Substitutions in a minibinder against an acyl-CoA thioester hydrolase

The target is an acyl-CoA thioester hydrolase from Alphaproteobacteria, with this sequence: MTSESEAAGFRQDDWYCLPLRIYYEDTDAGGIVYYANYLRFAERARTEMLRHAGIEQQAFRAQNGLIFAVSSCQIHYRQPARLDDRIIVKTRVEAMTAARIKMQQEIWRDGDRLTDLEVWIVCLREDGRPARVPSMVKASLELFTREGKAD

The starting design is a minibinder of 64 residues: MKYKVEVKAKIDKDKILTVKLKIKNINKLGFDFTNKMPMDDDEDVEKFIKQQVDYQIDQFKKIQ

Predicted structure:
């Protein structure tokens, strides 16, 4: 069995794609997804992308004394997801600096984009001070990185 | 030291709610959040704002 057959999601071009099903627990009494749950889906997708790239965050923290935290998030809700929907959370790295990673995320149901996010992730030491993103992390995320040229 | 939270919310003429949250920390590591969403006529805007703000503050506290 290859690691891909056990993965929660898959790569499509430079996007990491995490398929999810909407269950009752995700929805309000009206049958639509609670707005906060889109943020949870996005966080799960970022975590799974890192794991797919070989970065287990708890072990990474233990070995390096580093954590990743969200420094900013913009979220635009366009259409709701509903009970039994199949959605895909797509995640792509848009840019990396010395200490930060900018990610674009999109949540799709078939051909409809339901939500999009722009997220800045910072690398921190455990005392909360900024730290450089290790070169091994940047190399591992290259698979999911939009090409750095404006084109 | 403590952190400060600023919240701004507006509904425009097209019934689009924008909620902006800023958390400022003395070590310069803060958190900026923007939520933009359409609101139906009978939706409880205050409830949605509270849910968004509470969620974000909760997440911020987890990294302290």
């Amino acid at each position: 069995m290859t690691s891909e057959s056990e993965a929660a999601g898959f790569r499509q071009d430079d996007w990491y794609c995490l398929p999810l099903r909407i269950y009752y627990e995700d929805t309000d009494a009206g049958g639509i997804v609670y707005y906060a749950n889109y943020l949870r889906f996005a966080e799960r997708a970022r975590t799974e992308m890192l794991r797919h790239a070989g970065i287990e965050q708890q072990a990474f923290r233990a070995q390096n004394g580093l954590i990743f935290a969200v420094s900013s998030c913009q979220i635009h809700y366009r259409q709701p997801a509903r009970l039994d929907d199949r959605i895909i959370v797509k995640t792509r790295v848009e840019a990396m600096t010395a200490a930060r990673i900018k990610m674009q995320q999109e949540i799709w149901r078939d051909g409809d984009r339901l939500t999009d996010l722009e997220v800045w992730i910072v690398c921190l030491r455990e005392d909360g001070r900024p730290a450089r993103v290790p070169s091994m992390v940047k190399a591992s995320l290259e698979l999911f990185t939009r090409e750095g040229k404006a084109d | 030291m403590k952190y400060k939270v600023e919240v701004k919310a507006k509904i425009d003429k097209d019934k689009i709610l924008t909620v902006k949250l800023k958390i400022k920390n003395i070590n310069k590591l803060g958190f900026d959040f923007t939520n933009k969403m359409p609101m139906d006529d009978d939706e409880d805007v205050e409830k949605f704002i509270k849910q968004q703000v509470d969620y974000q503050i909760d997440q911020f506290k987890k990294i302290q």

The site centers on a target strand running through Val70, Ser71, Ser72, Cys73, Gln74, Ile75, His76 and Tyr77, and on a nearby helix bearing Tyr35, Ala36, Leu39 and Arg40. The binder's third strand pairs with the target strand through backbone hydrogen bonds from Asp32, Thr34 and Lys36, while Phe48 and Tyr55 of the binder's helix rest against the target helix. All structures and binding changes described here come from computation, and none has been observed experimentally. Each variant is compared with the parent, meaning the best design up to that point.

The first variant combines p.Thr34Asn and p.Met37Phe, and predicted binding is greatly reduced. In the parent, binder Thr34 hydrogen bonds to the backbone of target Cys73 and Ile75 and touches Gln74, while Met37 lies against target Tyr35 and Tyr77. The variant cannot be placed reliably on the target. Asparagine suits a strand less well than threonine, and phenylalanine is bulkier and stiffer than methionine, so either could be responsible.

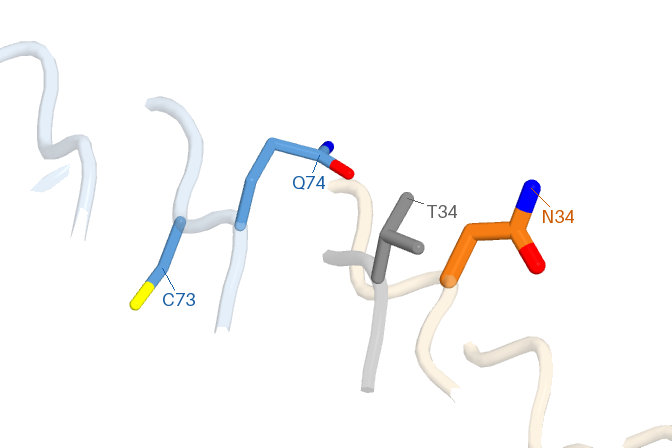
Binder p.Thr34Asn beside target Cys73 and Gln74, with the old side chain in gray, the new one in orange and target residues in blue. In every panel, a dashed line is a polar contact in that particular model; some don't hold up in repeat predictions, and the text doesn't count them.

The substitution p.Glu43Ile is predicted to improve binding. This binder loop position only grazes target Tyr35, whether it holds glutamate or isoleucine, so the contacts do not explain the gain. One possibility is that a nonpolar group is a better neighbor for the aromatic ring than a carboxylate. The variant becomes the parent.

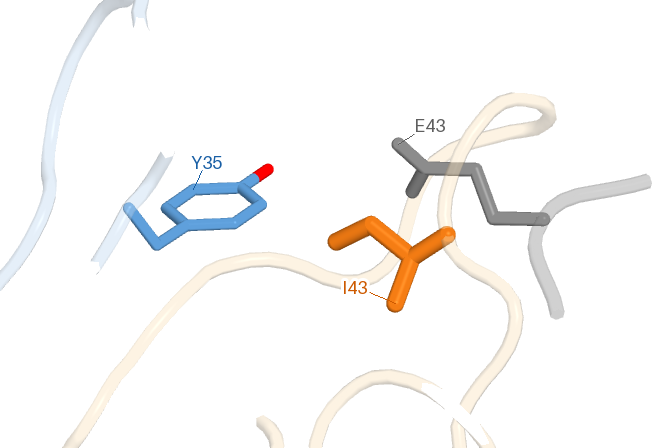
Binder p.Glu43Ile with target Tyr35.

Together, p.Pro38Phe and p.Tyr55Asp are strongly disfavored by the calculation. Binder Pro38 has only a marginal association with target Tyr77 and Arg78, whereas Tyr55 covers Ala36, Leu39 and Arg40 on the target helix. No dependable binding position emerges for the variant. Replacing a broad ring with a short, charged side chain plausibly leaves that partly nonpolar patch uncovered, but the loss of proline's backbone constraint may also contribute.

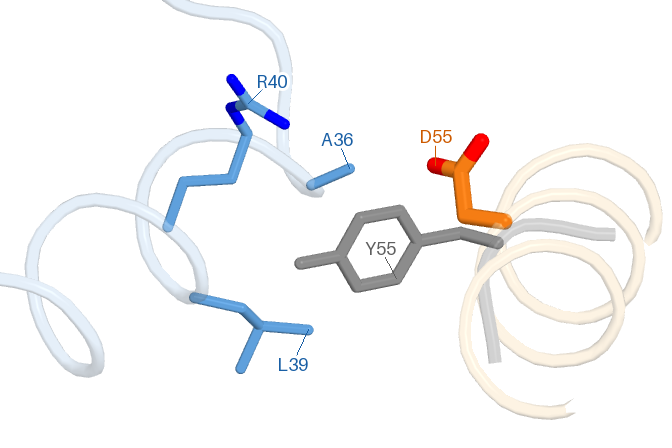
Binder p.Tyr55Asp with target Ala36, Leu39 and Arg40.

With p.Lys36Phe, predicted affinity is higher. Binder residue 36 keeps its backbone hydrogen bonds to target Ile75 and Tyr77, and where lysine meets His76, phenylalanine meets both His76 and Gln74. A flat ring probably covers this face of the strand better than a flexible, charged chain.

The rest of the interface adjusts too. Binder Lys28 gains a hydrogen bond to the backbone of target Asp127, Lys47 forms a salt bridge with target Asp28, and Pro38 settles against target Tyr77. Meanwhile, binder Leu29 draws away from target Leu124, and Phe31 from Ser72 and Cys73, so the benefit may not be purely local. Phe36 joins Ile43 in the parent.

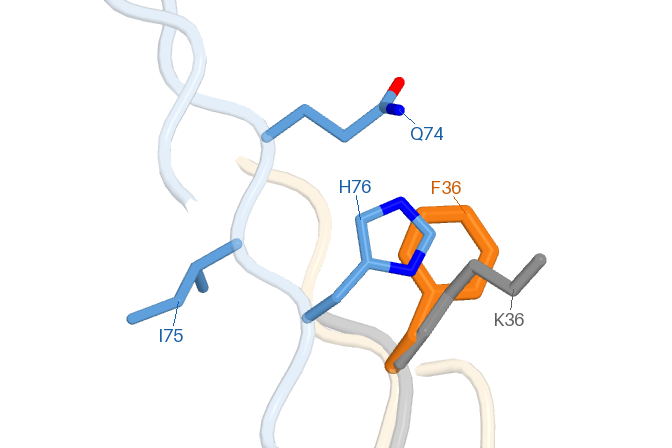
Binder p.Lys36Phe with target Gln74, Ile75 and His76.

The pair p.Leu29His and p.Phe31Tyr is predicted to impair binding. Binder Leu29 only brushes target Leu124 and Pro130, while histidine hydrogen bonds to the backbone of Val70 and contacts Ser71, Val122 and Leu124. Binder Tyr31 extends the old contact with target Val70 and Ser71 to Ser72 and Cys73, and Phe33 additionally reaches target Leu39 and Ile75. A fuller interface is therefore not necessarily a better one. The cost of shielding new polar groups from water may outweigh the added contact, though neither substitution can be singled out.

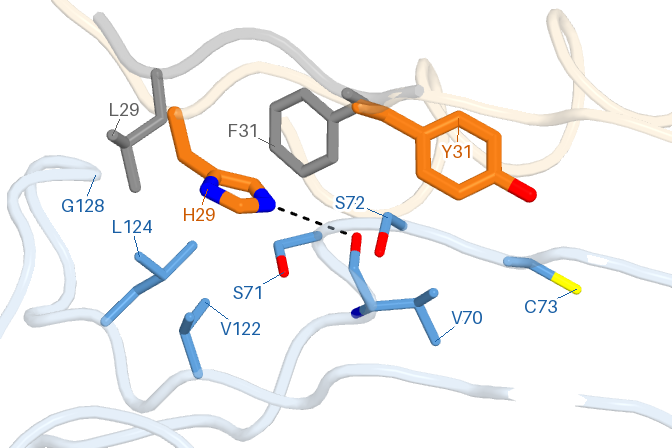
Binder p.Leu29His and p.Phe31Tyr among target Val70, Ser71, Ser72, Cys73, Val122, Leu124 and Gly128.

On its own, p.Phe33Tyr is predicted to be severely damaging. Binder Phe33 rests on target Cys73, and tyrosine keeps that contact while adding Val70. Elsewhere, binder Leu29 reaches target Leu124, Asp32 reaches Ser72, and Asn35 hydrogen bonds to Tyr77. These gains do not account for the result. The new hydroxyl has no evident hydrogen-bond partner in this model, which may be costly in largely nonpolar surroundings.

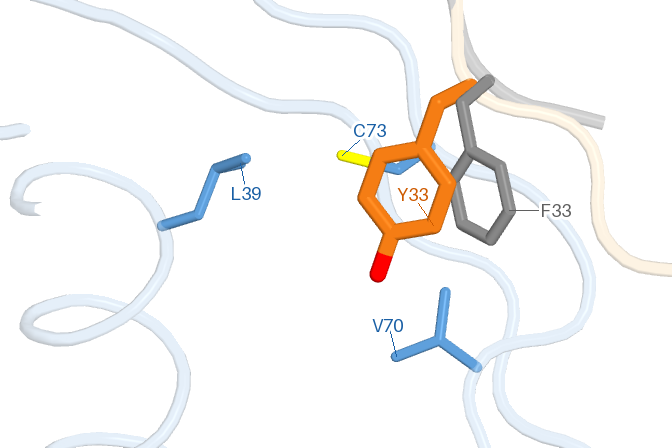
Binder p.Phe33Tyr with target Leu39, Val70 and Cys73.

Combining p.Phe36Tyr with p.Met37Leu is predicted to be advantageous. Binder Tyr36 retains the backbone bonds to target Ile75 and Tyr77 and the contact with His76, but gives up Gln74. Leu37 sits against target Tyr35 and Tyr77 just as methionine does, and binder Pro38 loosens from Tyr77. No new contact explains the improvement. Leucine may fill the space by the tyrosines with less flexibility to lose, or the hydroxyl of Tyr36 may suit a polar environment, and the credit cannot be divided. Both substitutions are carried forward with Ile43.

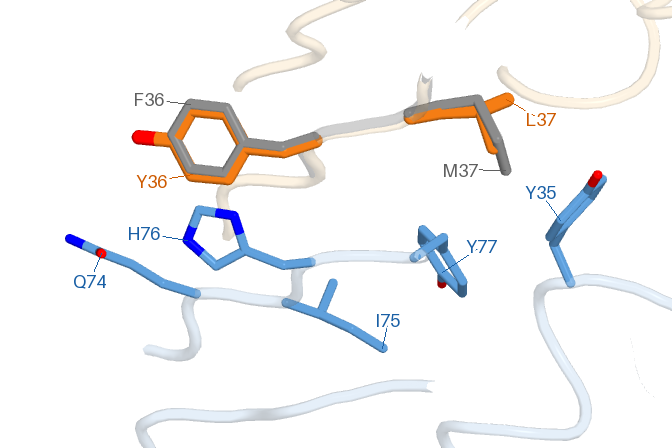
Binder p.Phe36Tyr and p.Met37Leu with target Tyr35, Gln74, Ile75, His76 and Tyr77.

Predicted affinity is lower when p.Gln51Leu and p.Gln52Met are introduced in the binder helix. In the parent, Gln51 touches target Tyr34 and hydrogen bonds to the backbone of Tyr35 and Ala36, and Gln52 hydrogen bonds to target Tyr77. The replacements offer only nonpolar contact, Leu51 with Ala36 and Met52 with Tyr35. Binder Ile43, Lys47 and Tyr55 also lose touch with target Tyr35, Tyr34 and Arg40, respectively, although Phe31 and Phe33 gain contacts. This part of the target seems to need hydrogen-bond partners more than extra hydrophobic surface.

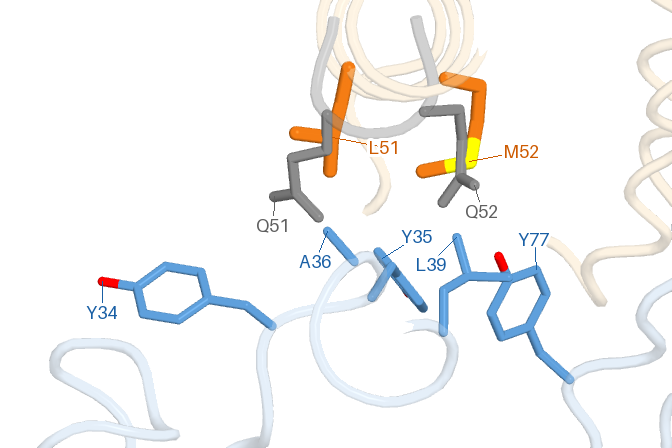
Binder p.Gln51Leu and p.Gln52Met with target Tyr34, Tyr35, Ala36, Leu39 and Tyr77.

At the binder's amino terminus, p.Met1Gly is predicted to impair binding sharply. Met1 makes no consistent contact with the target, yet the variant's placement becomes uncertain. The interface offers no explanation, and the cause could be an effect on the binder's own fold or a sensitivity of the calculation.

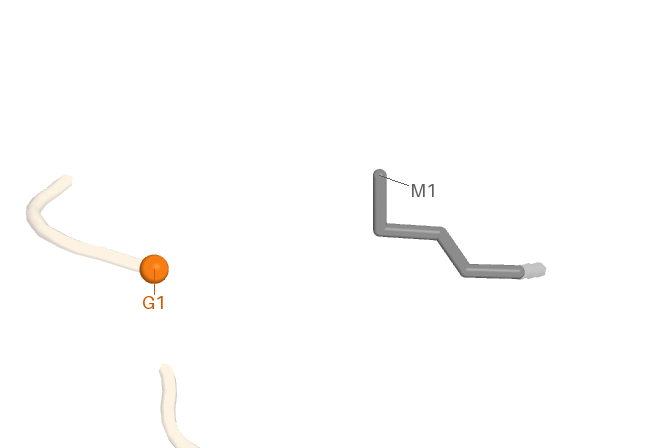
Binder p.Met1Gly, with the variant overlaid on the parent's position and no target residue near enough to show.

The substitution p.Gln51Glu is predicted to be tolerated, with no clear gain or loss. Like glutamine, binder Glu51 touches target Tyr34 and hydrogen bonds to the backbone of Tyr35 and Ala36. Binder Asn35 also picks up a bond to target Tyr77. Both side chains have the same reach and can accept hydrogen bonds from backbone NH groups, which leucine cannot, and this may be what the position requires. The parent keeps Gln51.

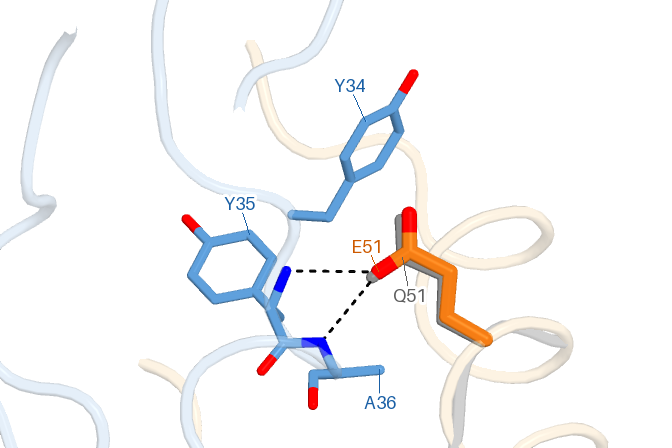
Binder p.Gln51Glu with target Tyr34, Tyr35 and Ala36.

When p.Gly30Glu accompanies p.Phe33Tyr, predicted binding is essentially unchanged. Binder residue 30 only skims target Ser71 in either form. Tyr33 exchanges phenylalanine's contacts with target Val70 and Cys73 for a hydrogen bond to the Val70 backbone. Finding a partner for the hydroxyl may be why tyrosine escapes its earlier penalty. However, both residue 30 and the parent differ from that earlier case, so Glu30 cannot be credited with a rescue. Neither substitution is kept.

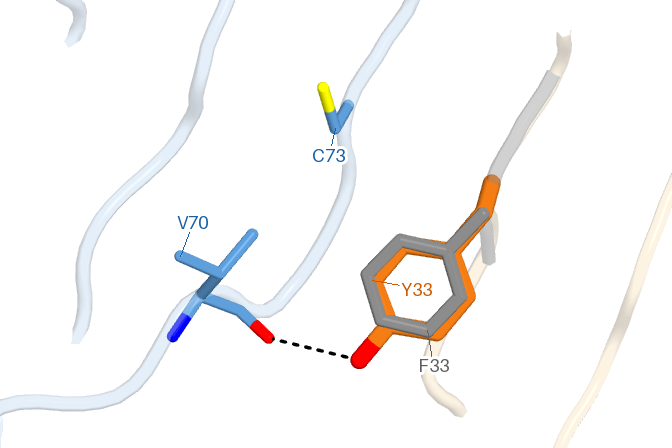
Binder p.Phe33Tyr with target Val70 and Cys73.

For p.Asp32Asn, the calculation shows no real preference. Binder residue 32 hydrogen bonds to target Ser71 and Cys73 before and after the substitution. These bonds join backbone to backbone, which probably explains why removing the side chain's charge matters little. Asp32 stays in the parent.

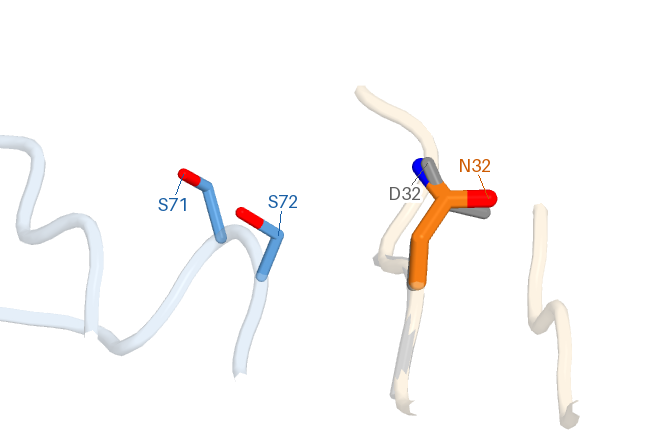
Binder p.Asp32Asn with target Ser71 and Ser72.

Pairing p.Asp32Asn with p.Val45Ala also leaves predicted affinity about level. The backbone bonds to target Ser71 and Cys73 persist, and binder residue 45, in the helix, has no regular target contact as valine or alanine. Binder Tyr36 gains contact with target Gln74 while Ile43 loses it with Tyr35. Since Asn32 alone is neutral, the smaller side chain at 45 appears to be neutral too. The parent is retained.

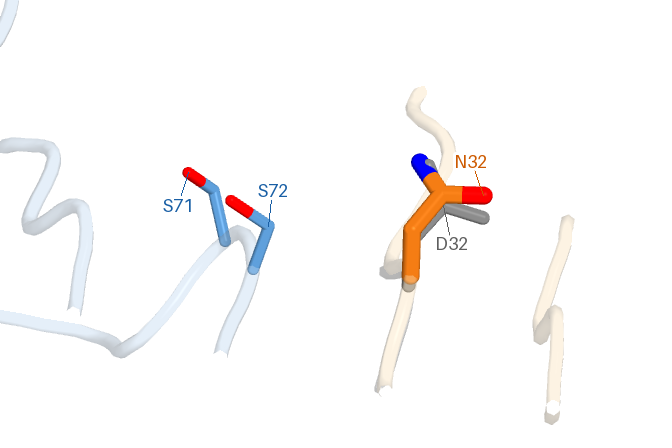
Binder p.Asp32Asn, in the variant that also carries p.Val45Ala, with target Ser71 and Ser72.

With p.Leu37Phe, predicted binding is markedly reduced. Binder Phe37 still meets target Tyr35 and Tyr77, and Pro38 regains contact with Tyr77, but Gln51 loses its hydrogen bond to the backbone of target Ala36. The space that accepts methionine or leucine may be too tight for a rigid ring, which then disturbs the neighboring contacts. This also makes Phe37 a suspect in the first variant, without clearing Asn34.

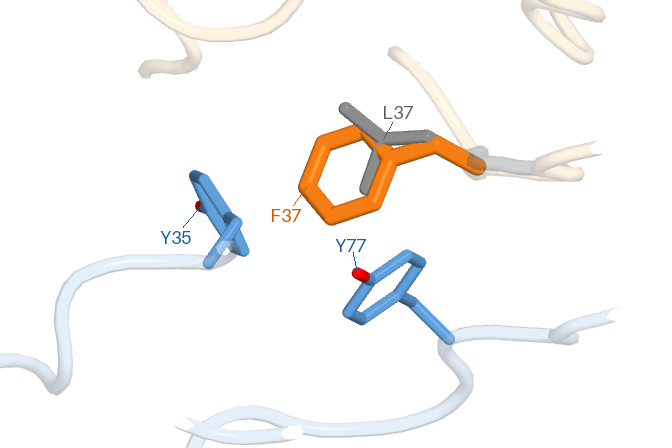
Binder p.Leu37Phe with target Tyr35 and Tyr77.

The substitution p.Asn35Met is disfavored by the calculation. Binder Asn35 lies against target Ile75, whereas methionine contacts Tyr77 instead. Binder Leu29 and Phe31 gain contacts along the target strand, but Ile43 parts from target Tyr35, and Lys47 and Gln51 from Tyr34. The longer side chain may shift the binder at the expense of its hold on these tyrosines.

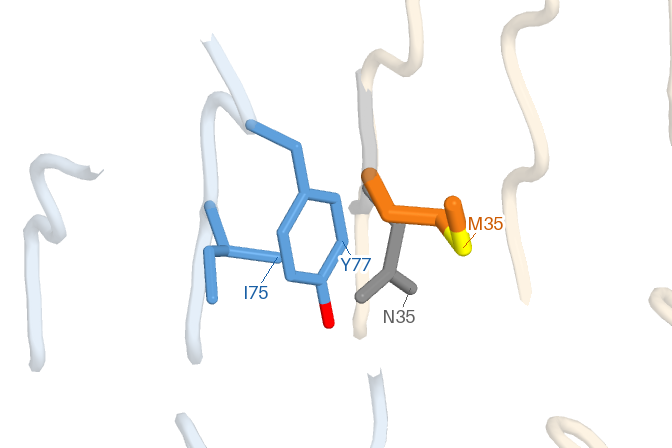
Binder p.Asn35Met with target Ile75 and Tyr77.

Predicted binding is effectively unchanged by p.Asp32Ser. Binder Ser32 preserves the backbone bonds to target Ser71 and Cys73, and Asn35 gains a hydrogen bond to target Tyr77. With aspartate, asparagine and serine performing alike, the position seems to contribute mainly through its backbone. The substitution is not adopted.

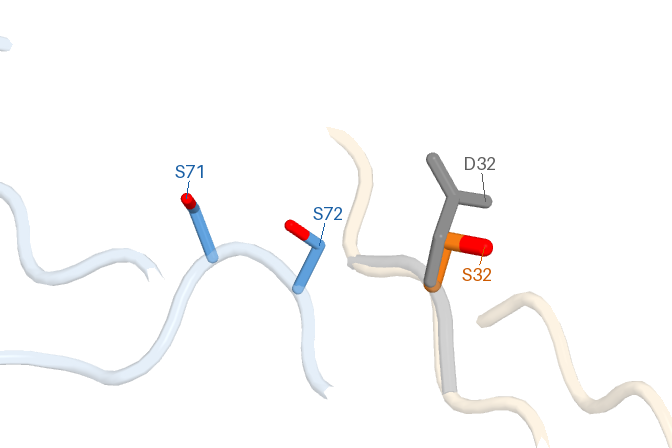
Binder p.Asp32Ser with target Ser71 and Ser72.

The best design overall carries p.Lys36Tyr, p.Met37Leu and p.Glu43Ile relative to the start. Its predicted binding is greatly improved, and its interface is modelled with confidence. Its sequence is: MKYKVEVKAKIDKDKILTVKLKIKNINKLGFDFTNYLPMDDDIDVEKFIKQQVDYQIDQFKKIQ

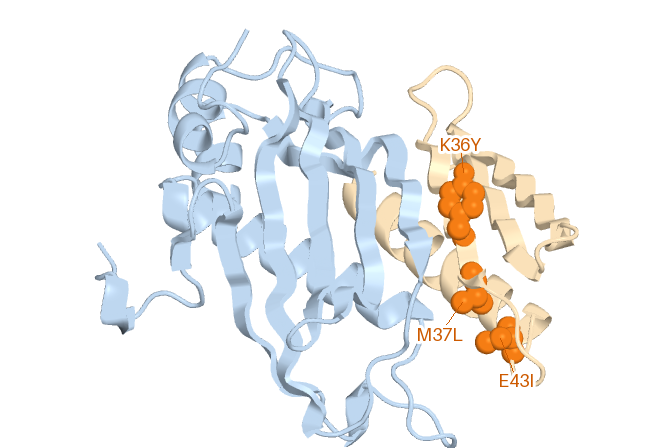
The final complex, with the target in pale blue, the binder in pale orange and the side chains that differ from the start as orange spheres.

For this target, the predictions favor a binder strand whose residues 32, 34 and 36 pair with the backbone of target Ser71, Cys73, Ile75 and Tyr77. Position 32 accepts several small polar side chains, while 36 does best with an aromatic ring over target His76. Phenylalanines at binder 31 and 33 cover the region around target Val70, asparagine is preferred to methionine at 35, and an aliphatic side chain at 37 suits target Tyr35 and Tyr77. Isoleucine is preferred to glutamate at binder 43, near target Tyr35.

Along the binder helix, the favored arrangement has glutamine or glutamate at 51 to engage the backbone of target Tyr35 and Ala36, and Gln52 to bond with Tyr77. It also retains Lys47 opposite target Asp28, Phe48 against Tyr35 and Tyr77, and Tyr55 over Leu39 and Arg40. The calculations argue against phenylalanine at binder 37, an unpaired hydroxyl at 33, making both 51 and 52 nonpolar, and glycine at position 1. The disfavored pairs at 29 and 31, and at 38 and 55, are also best avoided, although the individual effects within them remain unresolved.